A nanobody against an archaeal HEPN domain

The target is a HEPN domain-containing protein from Archaea, and the sequence used here may be just one domain of it. The binding site is a mostly helical surface that mixes aromatic and charged side chains, with a few loop residues alongside. The binder is a nanobody of 120 residues.

Target sequence: MREEAEKWLRQALEDLATAKDTITTGHYYASAFWAEQAAEKALKALLIAGGKIERTHDLNELLEIIKEEIGLSVEEIRSEVIKLTLHYTISRYPDAANTIPYSLYSKEDAEELVKKAEKVIEWVKRNLH

Starting nanobody: QVQLQESGGGLVQAGGSLRLSCAASGSISSIIYTGWYRQAPGKQRELLASIVLGGGTGYADSVKDRFTISRDNAKNTVYLQINSLKPEDTAVYYCNSAIYTSSYDYFRYWGQGTQVTVSS

Modelled complex:
């Protein structure tokens, strides 16, 4: 596994840990933000290991590039990616929280997104060879 | 190169207050998240409070009526006001921040911690 890809995967795991921590403090929209970021970084780590650098924040785009450029079957995680990518706007626009009411995210929403991010990260780990 | 520096800890009597500071220095574009954690000897590190750039906050139930997180963007500093302190609050307090140093990448940073000791 390339050293750079490993660094990105570690950052993904840090983001996942923060997503879990912020559930314990009722900061559910922040948890959703970190869950999306965790999955994004994990998918980018896979691309970096395959010699690709992508700057998109759209997880659907990342998944298609992985399928086309790396040649992996991505269907195992497609439904998770579809749900997660809806939250990337918060991660790229630091003041976007003023446009999304904090109360729209429930604890259940955050927990589901964390589980989806975990599945994406586990899938990436299996394919980082 | 970014560094986080906690300060404001010390020895305080039960019922007292402290204001902890987490100051970021170096090449900083923005601080998008800061969490205040604590760890007492023999215990797991726990998240107490967090704040994001838009001002949203969250608190652990154990501290939500006594602790307040805030920030000063001009100083790149996040504060934790800790009131009505109890001996059980004795711990090392750490900050963790996600900081953009460019428009495309952020990194996570931990401070070295500041000791809070609450005497009965």
């Amino acid at each position: 596994m390339r050293e750079e890809a490993e660094k990105w995967l570690r950052q993904a795991l840090e983001d996942l840990a923060t997503a879990k921590d912020t559930i314990t403090t009722g900061h559910y929209y922040a948890s959703a933000f970190w869950a999306e970021q965790a999955a994004e970084k994990a998918l980018k780590a896979l691309l970096i290991a395959g010699g690709k650098i992508e700057r998109t924040h759209d997880l659907n785009e990342l998944l298609e590039i992985i399928k086309e450029e790396i040649g992996l079957s991505v269907e195992e995680i497609r439904s998770e990616v579809i749900k997660l990518t809806l939250h990337y706007t918060i991660s790229r626009y630091p003041d976007a929280a003023n446009t999304i009411p904090y109360s729209l995210y429930s604890k259940e929403d955050a927990e589901e997104l964390v589980k989806k991010a975990e599945k994406v990260i586990e899938w990436v780990k299996r394919n980082l060879h | 190169q970014v560094q986080l520096q906690e300060s404001g800890g010390g020895l305080v009597q039960a019922g007292g207050s402290l204001r902890l500071s987490c100051a970021a220095s170096g090449s900083i574009s923005s601080i998008i998240y800061t969490g205040w954690y604590r760890q007492a000897p023999g215990k797991q590190r726990e998240l107490l409070a967090s704040i994001v750039l838009g001002g949203g906050t969250g608190y652990a139930d154990s501290v939500k009526d006594r602790f307040t997180i805030s920030r000063d963007n001009a100083k790149n500093t996040v504060y934790l006001q800790i009131n009505s302190l109890k001996p059980e609050d004795t711990a090392v307090y750490y900050c963790n921040s996600a900081i953009y140093t460019s428009s495309y990448d952020y990194f996570r940073y931990w401070g070295q911690g500041t000791q809070v000791t609450v005497s009965s």

Residues are numbered sequentially along each chain, without an antibody numbering scheme. All structures here are computed rather than measured, and the effect of each replacement is inferred from how a structure prediction model scores the interface. Each round modifies the best design so far, called the template.

In the starting model, the nanobody's CDR1 lies against target T18, F33 and W34, while its framework meets D21, T22 and T25. CDR2 contacts target H27, Y29, P94 and Y102, and CDR3 reaches polar residues including D15, Q37, K41 and R92.

The first round makes S50T in CDR2, and the variant ranks lower than the template. Binder S50 donates or accepts a hydrogen bond with target H27. Threonine keeps the hydroxyl and adds a methyl group, yet the variant cannot be placed on the target with confidence. The position may have little room for a branched side chain.

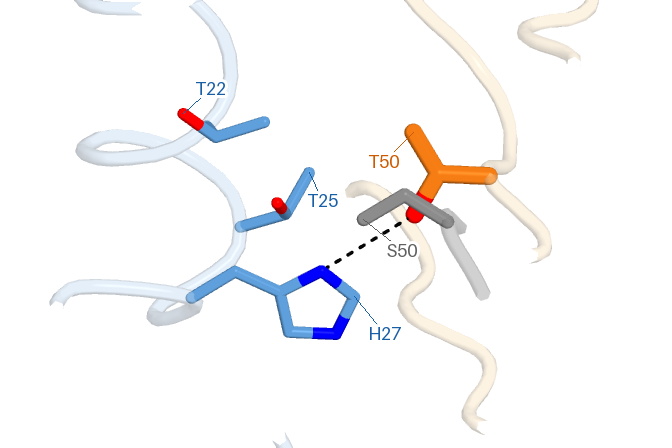
S50T beside target T22, T25 and H27, with the old side chain in gray, the new one in orange and target residues in blue. These views use one predicted model apiece and draw its polar contacts as dashes; the text goes by what most predictions agree on, which may be fewer bonds.

D105V, in CDR3, leaves the ranking essentially unchanged. The aspartate only grazes target W8, whereas valine packs against it. Elsewhere, binder Y33 gains contact with target T22, and the backbone of binder G58 bonds to H27. A nonpolar group suits a tryptophan neighbor, but these gains bring no net advantage, and D105 is kept.

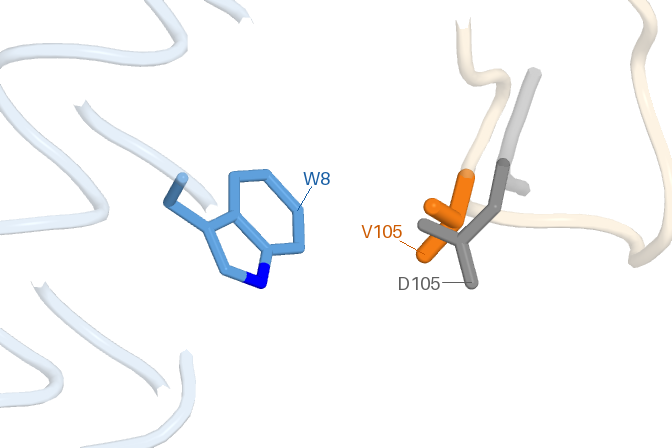
D105V beside target W8.

With G58R in CDR2, the nanobody is a far poorer predicted binder. Binder G58 makes only marginal contact with target T25 and H27, and the arginine variant has no reliable pose. Glycine may matter here because its lack of a side chain lets the backbone approach the target closely.

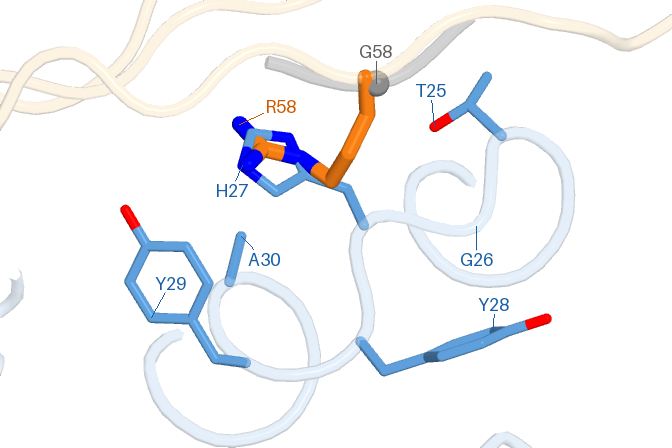
G58R laid onto the template's pose, beside target T25 through A30.

Y33V, in CDR1, is far inferior by the score. The tyrosine packs against target T18 and W34, and with valine the prediction settles on no dependable arrangement. A short, branched side chain probably cannot cover the surface that the ring spans.

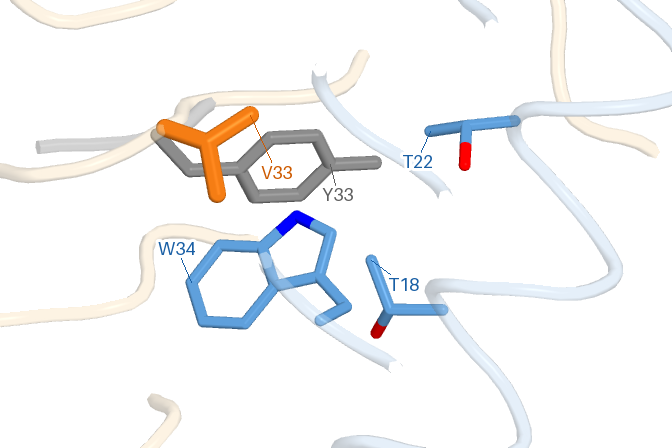
Y33V laid onto the template's pose, near target T18, T22 and W34.

The CDR3 replacement Y104N ranks about level with the template and is not adopted. Tyrosine rests against target R55, while asparagine just brushes H57. Binder V52 also loses contact with target Y29, and binder R108 with W34. Aromatic rings often pair well with arginine, but this pairing appears to contribute little.

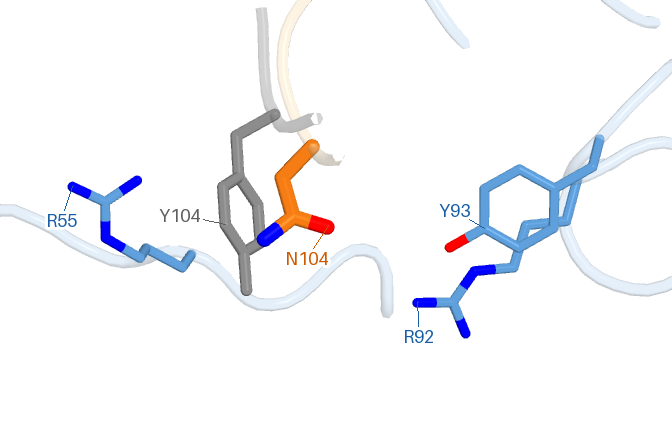
Y104N near target R55, R92 and Y93.

Y33L+Y106I gives a poorer predicted binder. Besides removing the ring at binder position 33, it removes Y106 of CDR3, which hydrogen-bonds to target D15, Q37 and K41 and packs against all three as well as W34. Aliphatic side chains offer neither a flat face nor a hydroxyl, and the variant's placement is uncertain. Either replacement, or both, could be responsible.

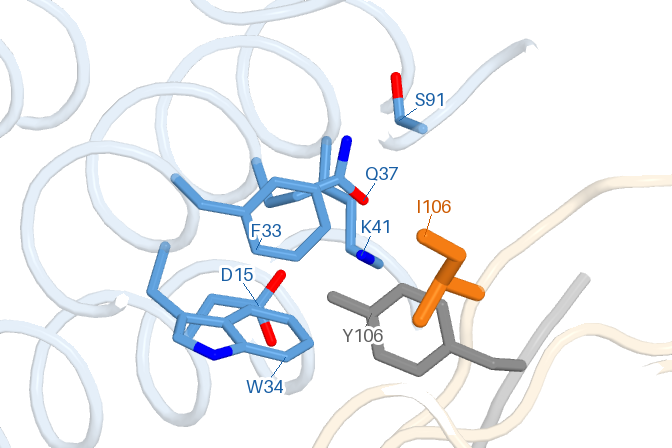
Y106I among target D15, F33, W34, Q37, K41 and S91.

Returning to CDR2, S50I ranks lower. Isoleucine cannot make the serine's hydrogen bond to target H27, and no convincing pose emerges. Since threonine also falls short despite its hydroxyl, the simplest inference is that branching or bulk is unwelcome here.

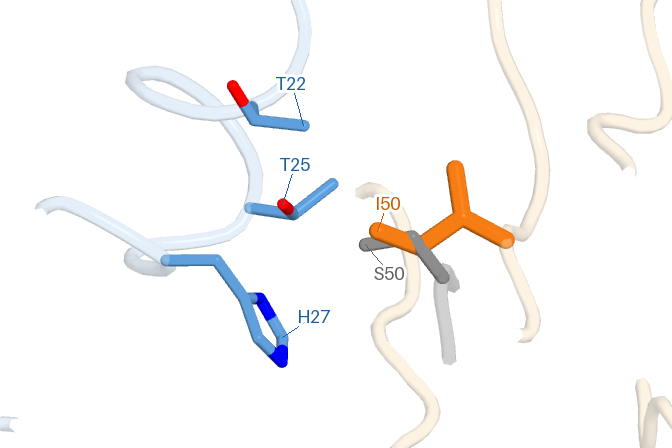
S50I beside target T22, T25 and H27.

The CDR2 pair G54L+T57Q is inferior by the score. Binder G54 lies at the fringe of target P94, A97, N98 and Y102, and leucine there packs on D95 and A96. Position 57 skims target H27 both before and after. Meanwhile binder V52 loses its packing on H27, and binder D105 forms a salt bridge with target K44 but comes near the like-charged E40. These costs may outweigh the new contacts, though the two replacements cannot be judged separately.

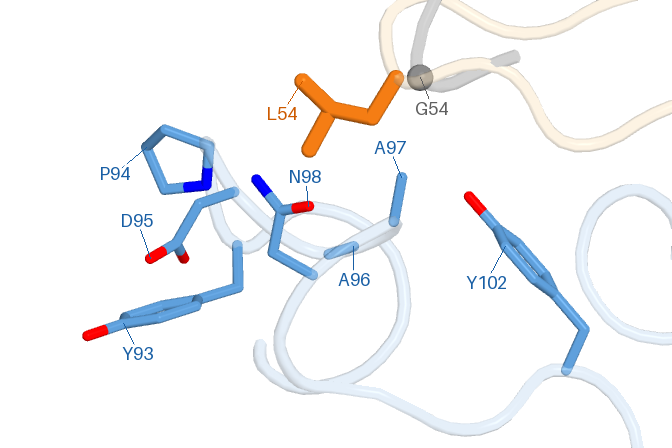
G54L beside target Y93 through N98 and Y102.

G54D+G58D ranks far lower. Two binder glycines that only lightly touch the target become carboxylates, and the model finds no trustworthy complex. An aspartate at 54 could be repelled by target D95, and one at 58 could crowd the region around H27. The pair does not show which matters more.

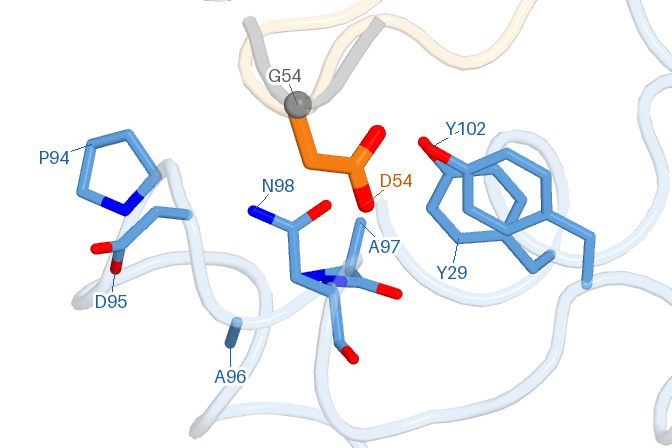
G54D laid onto the template's pose, near target Y29, P94 through N98 and Y102.

With G54R+G56H, the design is a poorer predicted binder. In the template, the backbone of binder G56 hydrogen-bonds to target Y102, with G54 close by. The variant has no well-defined pose. Large side chains may obstruct this approach or disfavor a loop shape that glycine permits.

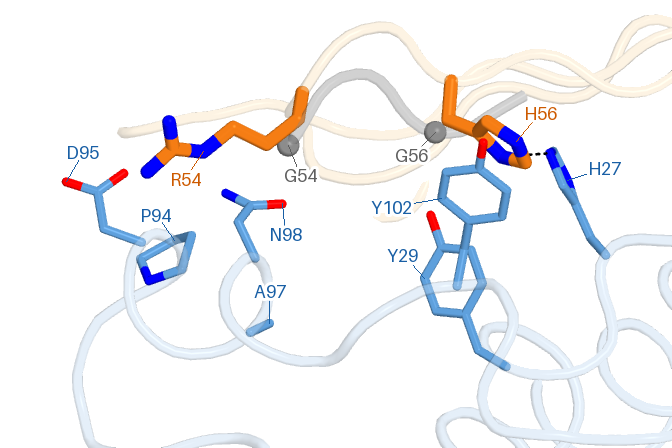
G54R and G56H near target H27, Y29, P94, D95, A97, N98 and Y102.

Y33H+Y104R is inferior by the score. Histidine offers target T18 and W34 a smaller, more polar ring, and arginine puts a positive charge where tyrosine lay against target R55. The docking is too uncertain to reveal new contacts. The earlier single replacements make position 33 the likelier cause, but charge repulsion at 104 could also contribute.

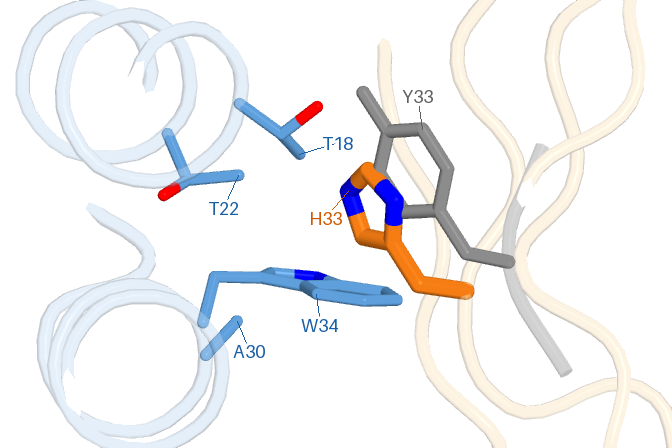
Y33H near target T18, T22, A30 and W34.

L53F+G58L yields a far poorer predicted binder. Binder L53 packs against target P94, and G58 sits by T25 and H27. Both become larger, and the complex is no longer modelled with confidence. The effect of phenylalanine alone is unknown, but arginine, aspartate and leucine at 58 have each appeared in a much lower-ranked variant, which suggests a shortage of space.

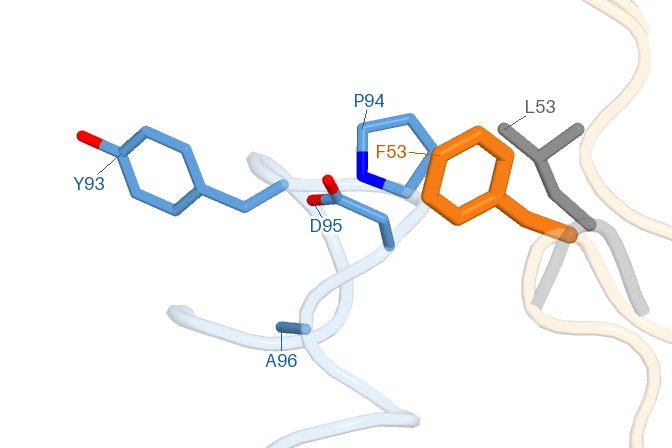
L53F laid onto the template's pose, beside target Y93 through A96.

S103D, in CDR3, ranks higher and becomes the new template. The serine has only slight contact with target R92, and the aspartate makes no consistent contact at all. The backbones of binder T57 and G58 gain hydrogen bonds to target H27, while binder Y100 loses its hydrogen bond to R92 and Y106 its bond to Q37. The contacts do not clearly explain the gain, which may arise indirectly through the shape or charge of the loop.

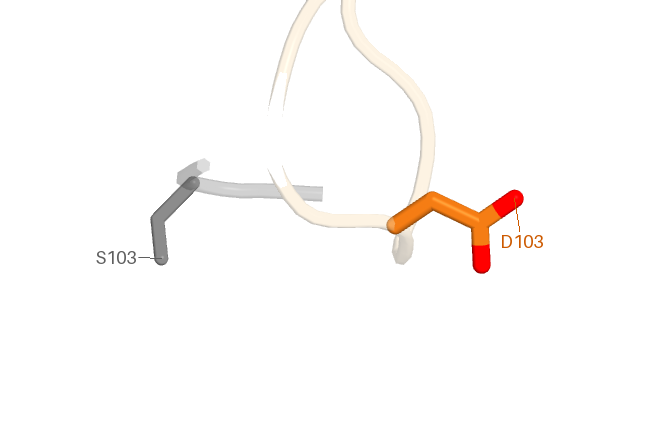
S103D, with the old binder laid onto the new pose and no target residue close enough to draw.

On this template, R108A in CDR3 is far inferior by the score. The arginine packs on target E14 and T18, hydrogen-bonds to T18 and forms a salt bridge with D15. Alanine packs only on W34, and the pose shifts. Binder Y106 picks up packing and a hydrogen bond at target S91, but the backbone bonds from binder G58 to H27 and from Y59 to T25 are lost. A methyl group is perhaps too small to hold the nanobody in register.

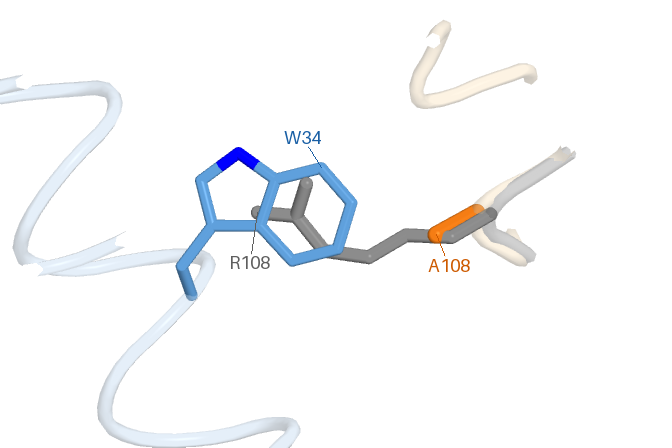
R108A beside target W34, with the old binder laid onto the new pose.

F107V+R108L, also made on the S103D template, is a better predicted binder and is carried forward. Binder F107 lightly touches target K7 and Q11, and valine keeps only a faint contact with Q11. Leucine at 108 gives up the salt bridge and packs on target T18 and W34. Binder Y37 gains packing on D21, and the backbone of Y106 bonds to K41, while the bond from binder T57 to H27 disappears. Leucine and arginine both reach T18 and alanine does not, so sufficient bulk may matter more than charge. Neither replacement is tested alone, however, and the credit belongs to the pair.

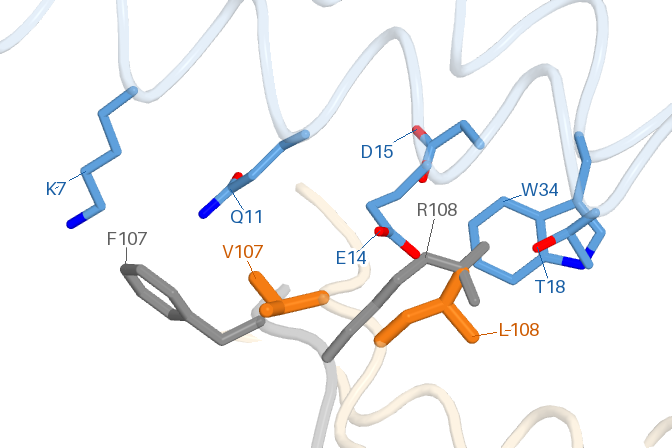
F107V and R108L near target K7, Q11, E14, D15, T18 and W34.

The best design overall is S103D+F107V+R108L. It ranks far higher than the starting nanobody, and its predicted interface is moderately confident.

Final nanobody: QVQLQESGGGLVQAGGSLRLSCAASGSISSIIYTGWYRQAPGKQRELLASIVLGGGTGYADSVKDRFTISRDNAKNTVYLQINSLKPEDTAVYYCNSAIYTSDYDYVLYWGQGTQVTVSS

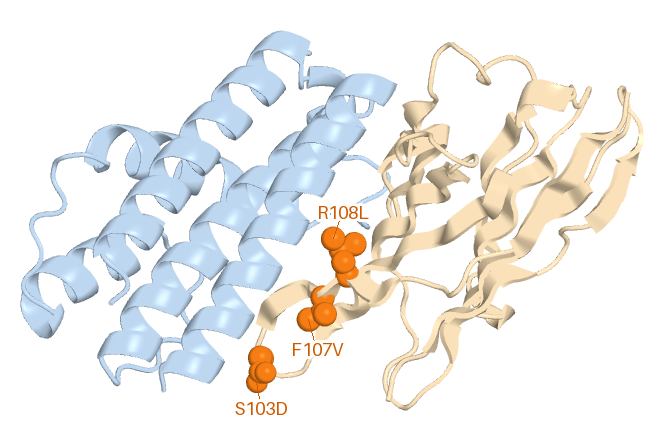
The final complex, with the target in pale blue, the binder in pale orange and the side chains that differ from the start as orange spheres.

On this target, the predictions favor covering T18 and W34 with substantial nonpolar surface. Binder Y33 does so while also reaching T22 and A30, with L108 and A98 adding to the packing on W34. Position 33 fares best as tyrosine, and 108 seems to need more than alanine, though not necessarily a charge. Tyrosine is also the safer choice at 106, where it finally packs on target F33 and R92, although it is only replaced as part of a pair.

Around target D21, T22, T25 and H27, the predictions favor a close fit: packing from binder Y37, L47 and V52, hydrogen bonds from Y37 and a small S50, and backbone bonds from G55 and Y59. They disfavor branching at 50 and side chains at G58, and, on the weaker evidence of paired replacements, at G54 and G56. The more adaptable region is CDR3, where aspartate is preferred to serine at 103, valine is accepted at 107 alongside L108, and the single replacements tried at 104 and 105 make little difference.